# Side-chain swaps in a minibinder against CasB

The target was CasB, a CRISPR Cascade complex protein from Acetobacteraceae.

Target sequence: MSLSPDAAAAWWHDLQGGEGGRRGKDRAALARLRRCARVAEAMQEPAAFDLFHRCGGRSEEDLPKVALVAAVLSHARENSAPQWVARAIGPESPDKPESARMKPLRFRRLMEAETPDELLTGFRRLLALTGGKANIRDLAWALFFWSEKTRITWTYRYWDAEAPHATAKETAA

Starting binder: MTLAQILKIAAKYLTKEQVKIYMRYYLRNYGNPSKEEIEEARKFLKEVDPDLADFLDEVLKELEEEN

Computed backbone of the complex, before any changes:
């Protein structure tokens, strides 16, 4: 029914040529995806169509969002589950905002992203700040289901606070 | 989505060579389309570009020989 973050993580793992993988690292597909500055460019990549099929794309309407996820994930080099992406980039404590890998102003601007291209730019910068380390499933989930609720959840995790209506069920799977 | 439905979308965005790359990934590693899905896809590809229909049959033959 809905787009699958687990399938996106599997797709990413296969492209990286992970240990015991059936295919070696697909450097050409990764390089092409990494060069995409706009989502429309990623919509013209075979690997994005592979993701589209695997994650449960149901119609052409899903393609821009799937292409966004493909382009963003191509910048990730290491899966860092189970830590939340938002927690990993946030400050050590509320009193030390300068300790954050992504400073609070930049984080707020990321949360204000509205279009797929804004998200691509913002999350590419996030992955540069983490050296390509991210919880892949968490990242795919956030992008597939980018909403005010997702933004609120990420904000609480960034500051290491408990959200009033935590969405722990999305990550328990 | 069926293989034909995905290929109809892909044909709008991918070059001929890129469609071939996608078909090989789908058929070899991830898809297991029924005979009906394959025939639907073949019919569409013949209308768009007979070389793509031939390529579909080429990949299917390769998969058959590996088993």
């Amino acid at each position: 029914m809905s787009l699958s973050p687990d399938a996106a993580a599997a797709w990413w793992h296969d492209l990286q040529g992970g240990e015991g993988g059936r295919r070696g690292k697909d450097r050409a597909a990764l390089a092409r995806l990494r060069r995409c500055a706009r989502v429309a460019e990623a919509m013209q990549e075979p690997a994005a169509f592979d993701l589209f099929h695997r994650c449960g794309g149901r119609s052409e309407e899903d393609l821009p969002k799937v292409a966004l996820v493909a382009a963003v994930l191509s910048h990730a080099r290491e899966n860092s589950a189970p830590q939340w992406v938002a927690r990993a980039i946030g400050p050590e404590s509320p009193d030390k905002p300068e300790s954050a890998r992504m400073k609070p102003l930049r984080f707020r601007r990321l949360m204000e992203a509205e279009t797929p291209d804004e998200l691509l730019t913002g999350f590419r910068r996030l992955l540069a700040l983490t050296g390509g380390k991210a919880n892949i499933r968490d990242l795919a989930w956030a992008l597939f289901f980018w909403s005010e609720k997702t933004r609120i959840t990420w904000t609480y995790r960034y500051w290491d606070a408990e959200a009033p209506h935590a969405t722990a069920k999305e990550t328990a799977a | 989505m069926t293989l034909a439905q995905i290929l109809k979308i892909a044909a709008k965005y991918l070059t001929k060579e890129q469609v071939k790359i996608y078909m090989r990934y789908y058929l070899r590693n991830y898809g297991n389309p029924s005979k009906e899905e394959i025939e639907e896809a073949r019919k569409f590809l013949k209308e768009v570009d007979p070389d793509l229909a031939d390529f579909l049959d080429e990949v299917l033959k390769e998969l058959e020989e590996e088993n």

All structures and binding outcomes here were predicted and scored by a computer model, not measured.

## Candidate 1

With I6->T and K12->Y, the binder ranked worse than the start. In its first helix, I6 had rested against target H53, and K12 had formed a salt bridge with target E60. The candidate docked differently, with T6 only grazing target Q44 and F49 and Y12 finding no lasting partner. Either lost contact could have mattered.

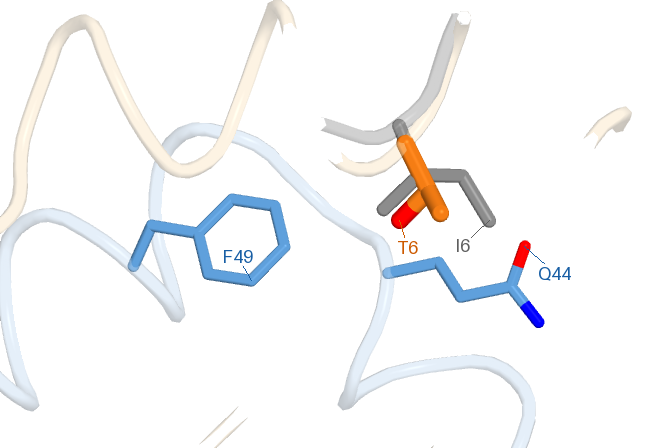
I6->T near target Q44 and F49, with the old binder laid onto the new pose (old side chain gray, new orange, target residues blue). Throughout, dashed lines are the polar contacts of just the one model drawn; the description keeps to bonds found in a majority of the models.

## Candidate 2

A10->S with Q18->M gave a large predicted loss. Binder A10 had sat against target F49, while binder Q18 had hydrogen-bonded to the target backbone at Q44 and touched P46. No reliable pose emerged. Serine may have been too polar beside the ring, and methionine's side chain could not have replaced that hydrogen bond.

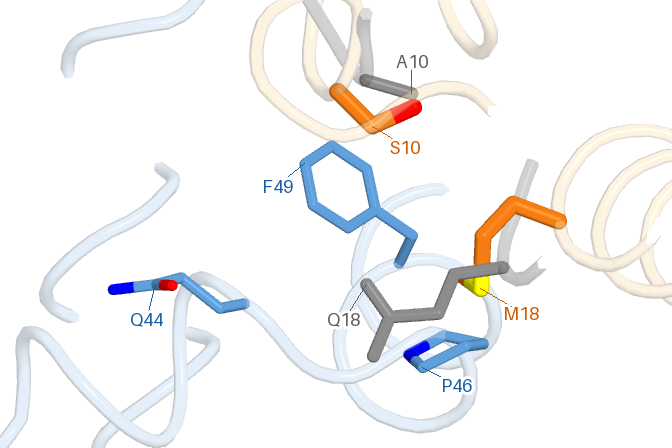
A10->S and Q18->M laid onto the earlier pose, with target Q44, P46 and F49.

## Candidate 3

The modelled interaction got much weaker with I9->L and L14->F. Binder I9 had contacted target F49, F52 and E60, and L14, in the loop after the first helix, had nestled among target Q44, E45, P46 and F49. The candidate could not be placed confidently, perhaps because phenylalanine was too bulky for that space.

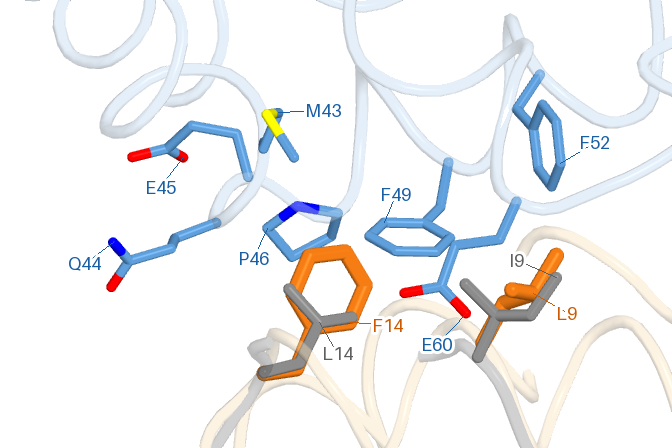
I9->L and L14->F laid onto the earlier pose, near target Q44, P46, F49 and F52.

## Candidate 4

Y25->H and Y26->W, in the binder's second helix, left the ranking about level. Position 25 traded a hydrogen bond with target D26 for one with D50, and W26 kept the packing against target H53 while adding a hydrogen bond. Binder Y30 also bonded to target D50, but binder I21 left target P46. These changes may have cancelled out, and the starting design stayed.

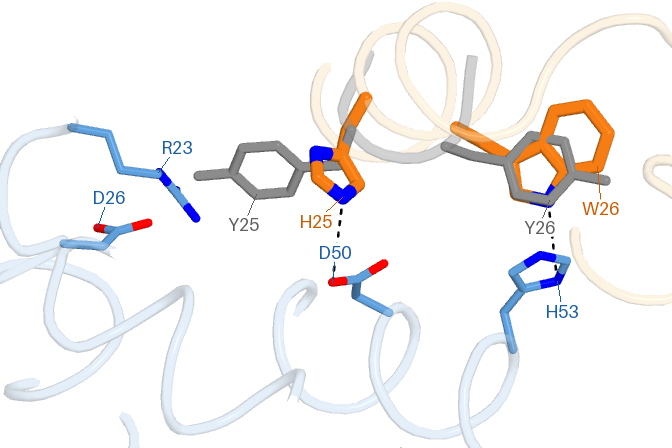
Y25->H and Y26->W with target R23, D26, D50 and H53.

## Candidate 5

The candidate carrying I9->F and K12->Q was far inferior by the score. It adopted another pose, where F9 retained target F49 but lost F52 and E60, and Q12 offered nothing in place of the salt bridge to target E60. An oversized ring, the missing charge or both may have displaced the first helix.

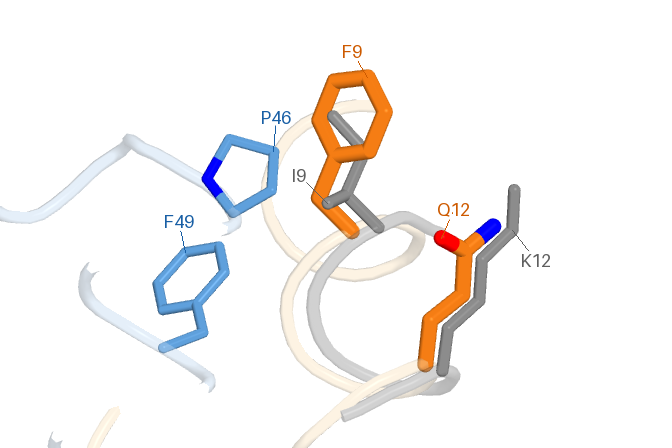
I9->F and K12->Q with target P46 and F49, the old binder laid onto the new pose.

## Candidate 6

I6->V plus L14->M produced a predicted loss. Where binder I6 had packed against target H53, the shorter valine only brushed F49, F52 and H53. Binder M14 held target P46 and F49 but gave up Q44 and E45. Thinner packing plausibly outweighed a new hydrogen bond from binder Y30 to target D50.

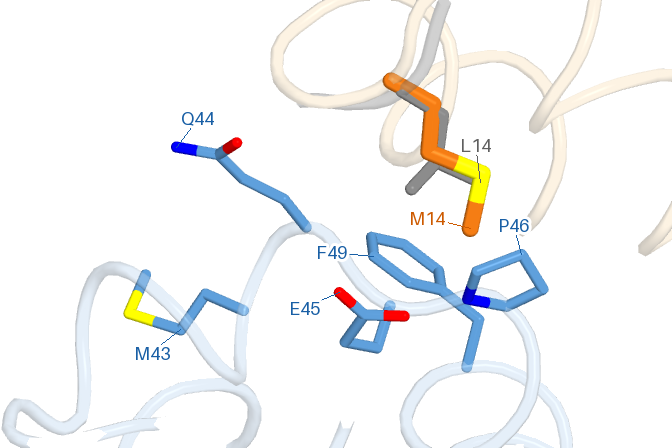
L14->M among target M43, Q44, E45, P46 and F49.

## Candidate 7

Together, Y22->F, Y25->F and N29->A ranked far worse. Along the binder's second helix, Y22 had lain against target F49 and D50, Y25 had hydrogen-bonded to target D26, and N29 had skimmed target R23. Removing both tyrosine hydroxyls may have hurt beside those acidic residues, but there was no trustworthy pose to check.

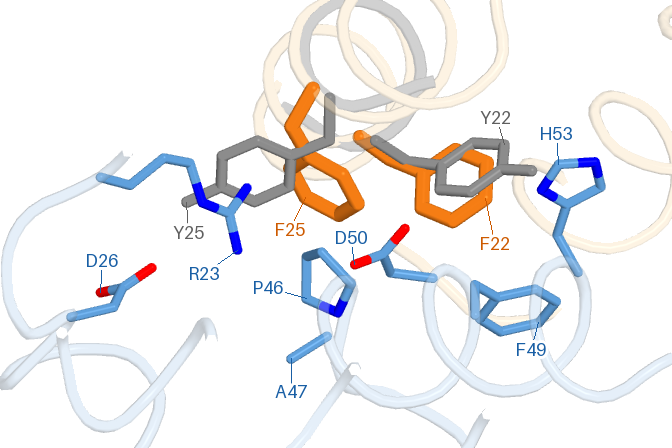
Y22->F and Y25->F laid onto the earlier pose, near target D26, F49, D50 and H53.

## Candidate 8

I21->E and Y30->H brought a predicted gain, making this the best design so far. Binder E21 preserved isoleucine's contact with target P46 and added a salt bridge to target R32. Binder H30, in a loop, lay against target H53 and R54 as tyrosine had.

Meanwhile, binder Y25 lost its bond to target D26, and binder R24 came near the similarly charged target K25. The salt bridge was the visible addition, but neither swap was tested alone.

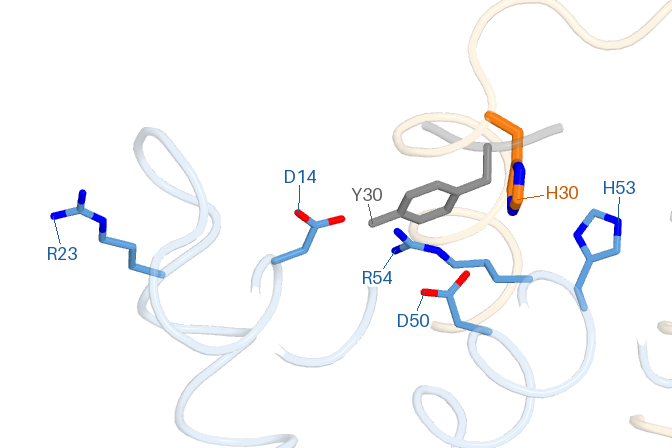
Y30->H near target D50, H53 and R54.

## Candidate 9

Adding I6->L and I9->L made little difference to the score, and neither was kept. Binder L6 reached target F52 as well as H53, L9 retained isoleucine's partners, and binder M1 slipped off target G57. The tolerance of L9 suggested that L14->F had been the main problem in candidate 3.

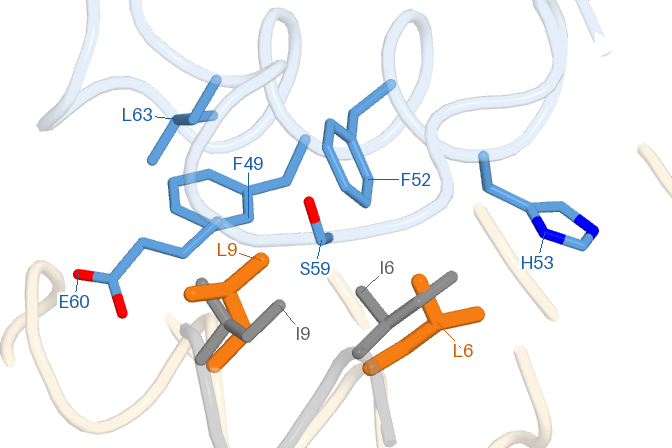
I6->L and I9->L near target F49, F52, H53 and E60.

## Candidate 10

I6->L, I9->L and Q18->K ranked about even with the best design so far, which stayed. The leucines behaved as before. Binder K18 maintained glutamine's contacts with the target's Q44 backbone and P46, and added a salt bridge to target E45. Since candidate 9 was also level, that extra bridge brought no evident benefit here.

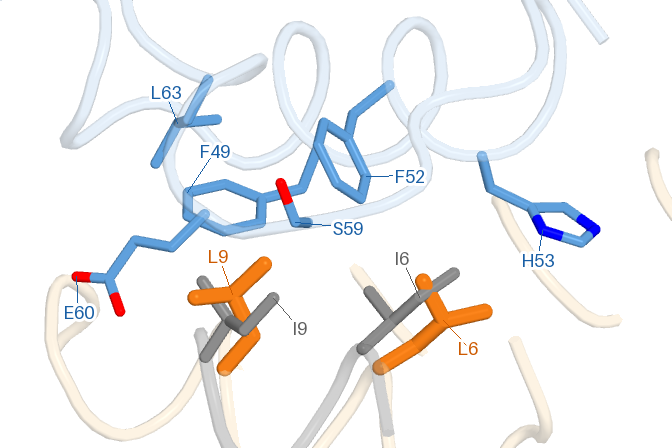
I6->L and I9->L beside target F49, F52, H53 and L63.

## Candidate 11

With I9->L and the reversion E21->I, the modelled interaction was essentially unchanged, and neither swap was adopted. Binder L9 kept the same partners. Binder I21 still touched target P46 but lost the bridge to R32, while binder Y25 regained target D26 and binder R24 moved away from target K25. Those shifts may have compensated, or H30 may have supplied much of candidate 8's gain.

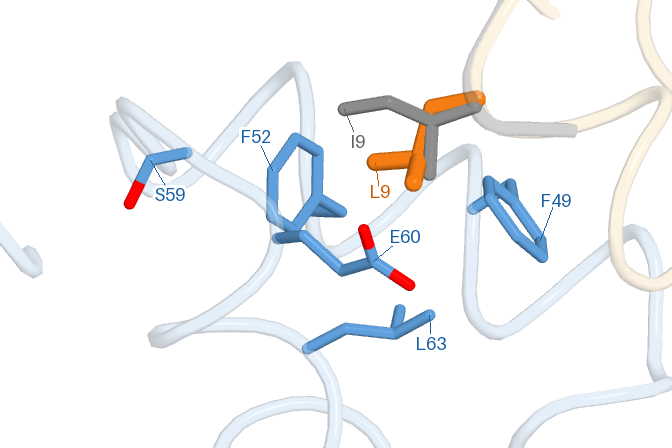
I9->L with target F49, F52, S59, E60 and L63.

## Candidate 12

Y25->R with L56->F was superior by the score, and both swaps were carried forward. Binder R25 retained tyrosine's packing against target P46, A47 and D50 and formed a salt bridge with target D26, despite approaching the positive target R32. In the binder's fourth helix, position 56 had no stable target contact before or after.

Elsewhere, binder L3 met target H53, I6 reached target F52, and Y22 hydrogen-bonded to target H53. Binder H30 left that histidine, and binder R24 drew away from target K25. Arginine seemed the likelier contributor, though F56 could have acted through the fold.

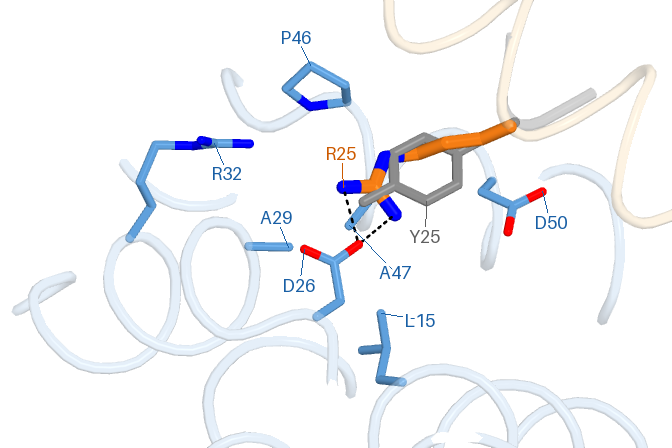
Y25->R near target D26, R32, P46, A47 and D50.

## Candidate 13

Y13->W and L14->V led to a large predicted loss. Binder Y13 had fitted among target M43, F49, E60 and L63, hydrogen-bonding to E60, while binder L14 had covered target Q44, E45 and F49. The model found no convincing placement. Tryptophan's bulk and missing hydroxyl, or valine's shorter reach, could have spoiled the fit.

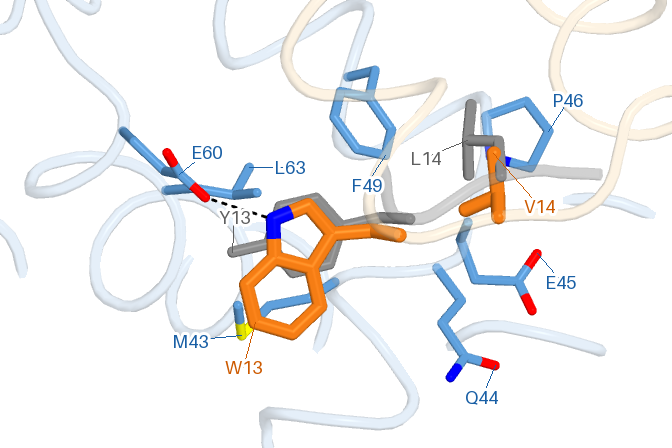
Y13->W and L14->V near target M43, Q44, F49, E60 and L63.

## Candidate 14

The modelled interaction got stronger with A11->V, Q18->K and R24->E, and this became the best design so far. Binder position 11 remained without a steady partner. Binder K18 again kept glutamine's contacts and added a bridge to target E45, while E24 paired with target K25, where arginine had made no lasting contact.

Binder R25 also gained a hydrogen bond to the backbone of target K25 and moved away from target R32 and A47. Because K18 had added little earlier, the charge reversal was the most plausible contributor, although it was not isolated.

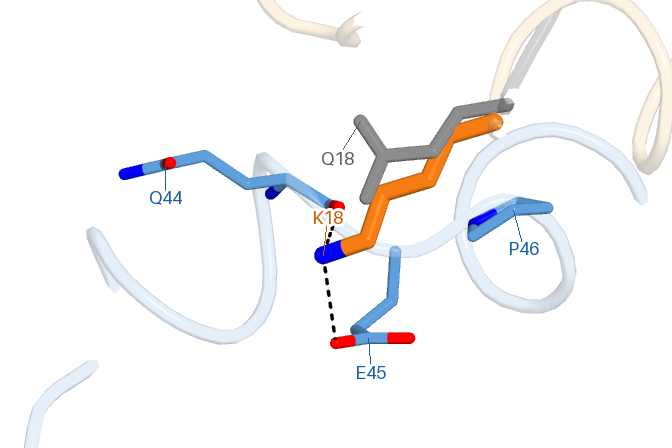
Q18->K with target Q44, E45 and P46.

## Candidate 15

M1->H and I9->H ranked far worse. The binder's terminal M1 had lain across target F52, G57, R58 and S59, and I9 had touched target F49, F52 and E60. No dependable pose was obtained. Polar histidines were probably a poor match for the target's phenylalanine patch.

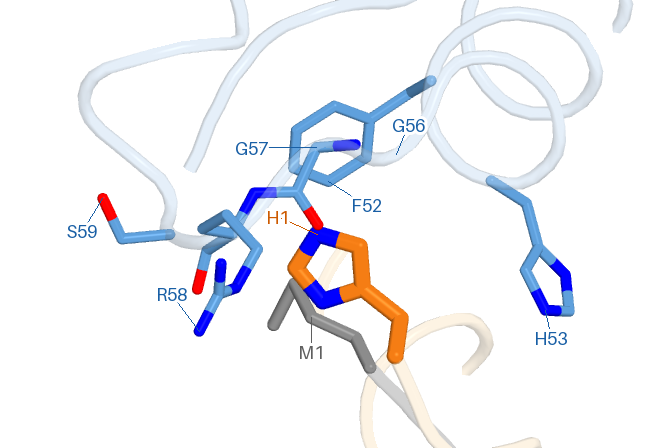
M1->H laid onto the earlier pose, near target F52, G57, R58 and S59.

## Candidate 16

I6->L, I9->L and K43->E yielded no clear predicted gain or loss and were not retained. Both leucines kept the isoleucines' partners, and position 43, in the binder's third helix, had no steady target contact either way. Binder K12 added packing against target E60, and H30 bonded to target R54. Possibly offsetting this, binder M1 lost target G57 and S59, and Y22 lost its bond to target H53.

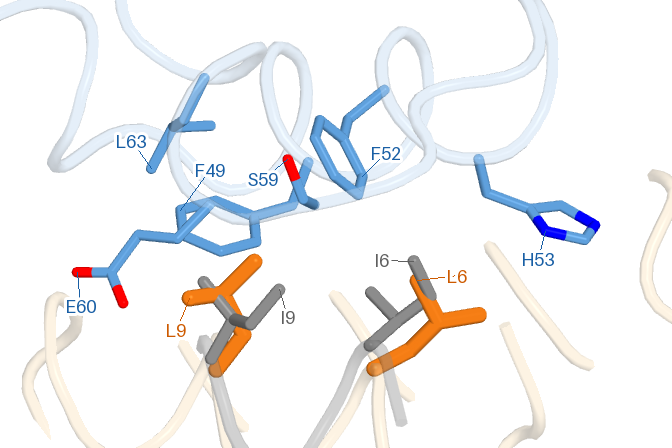
I6->L and I9->L with target F49, F52, H53 and E60.

## Candidate 17

On their own, I6->L and I9->L again scored about the same, leaving the best design so far in place. Contacts shifted as in candidate 16, except that binder H30 gained no bond to target R54. The comparison suggested that K43->E had been largely neutral.

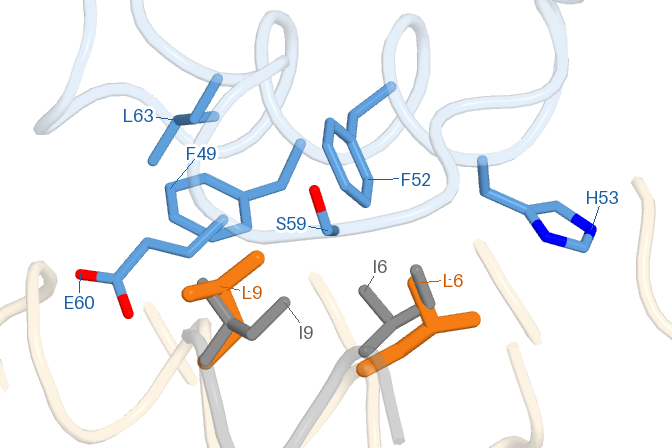
I6->L and I9->L beside target F49, F52, H53 and S59.

## Candidate 18

Combining I9->T with E21->D made the modelled interaction much weaker. Binder T9 retained target F49 and E60 but lost F52, while D21 kept both the bridge to target R32 and the contact with P46. Since position 21 had tolerated even isoleucine, the small, polar threonine was the likelier cause, though a cost from the shorter aspartate remained possible.

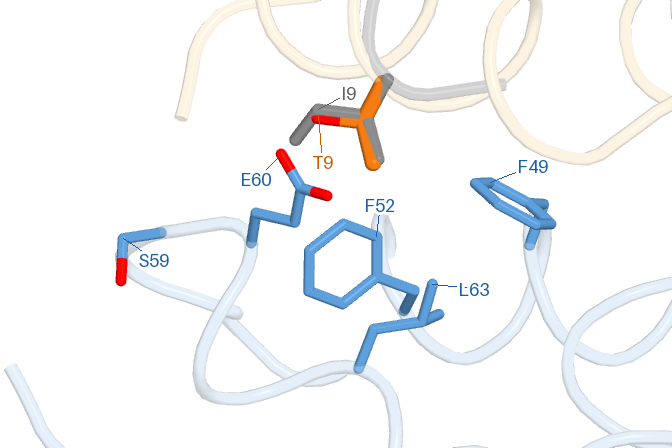
I9->T with target F49, F52, S59, E60 and L63.

## Candidate 19

K12->P and E24->K were far inferior by the score and were discarded. The salt bridges to target E60 and K25 both vanished. Binder Y13 shifted from target E60 and L63 to Q44, and binder R25 met target P46 and neared the positive R32. Proline may have distorted the first helix, and K24 may have been repelled by target K25.

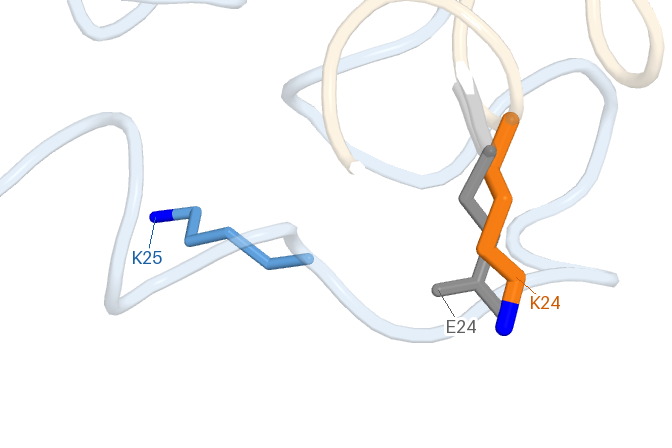
E24->K with target K25.

## What the predictions favored

Candidate 14 was the best overall, ranking far better than the start with a confidently predicted interface. It carried A11->V, Q18->K, I21->E, R24->E, Y25->R, Y30->H and L56->F.

Final binder: MTLAQILKIAVKYLTKEKVKEYMERYLRNHGNPSKEEIEEARKFLKEVDPDLADFFDEVLKELEEEN

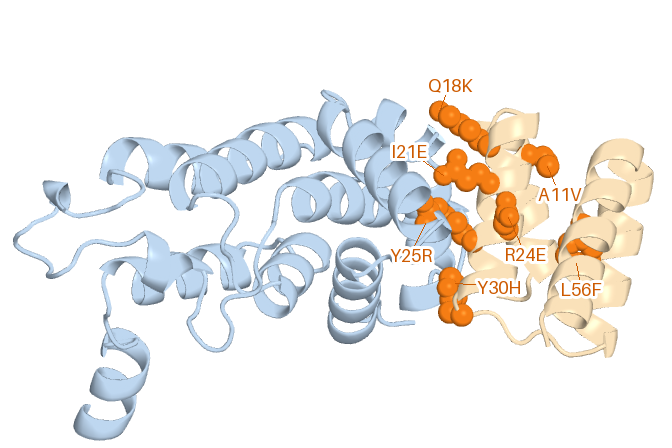
The final complex, with the target pale blue, the binder pale orange and side chains changed from the start as orange spheres.

The predictions favored a close-fitting nonpolar surface over target F49, F52 and H53. On the binder, that meant methionine at 1, isoleucine or leucine at 6 and 9, alanine at 10 and leucine at 14, with K12 and Y13 holding target E60. Binder Y22 and Y26 added aromatic packing, and H30 met target D50 and R54.

Along the second helix, the favored design matched the target's charges: binder K18 with target E45, E21 with target R32, E24 with target K25, and R25 with target D26. The last two seemed the likeliest contributors, since adding the bridge at 18 or removing the one at 21 had left earlier rankings about level.

Candidates fared poorly when they put small or polar residues at binder position 6, polar or aromatic ones at 9, or replaced K12, Y13 or L14. Those swaps always came with others, so individual blame stayed uncertain. Overall, the predictions favored preserving the fit around target F49 and F52 while tuning the charges beside it.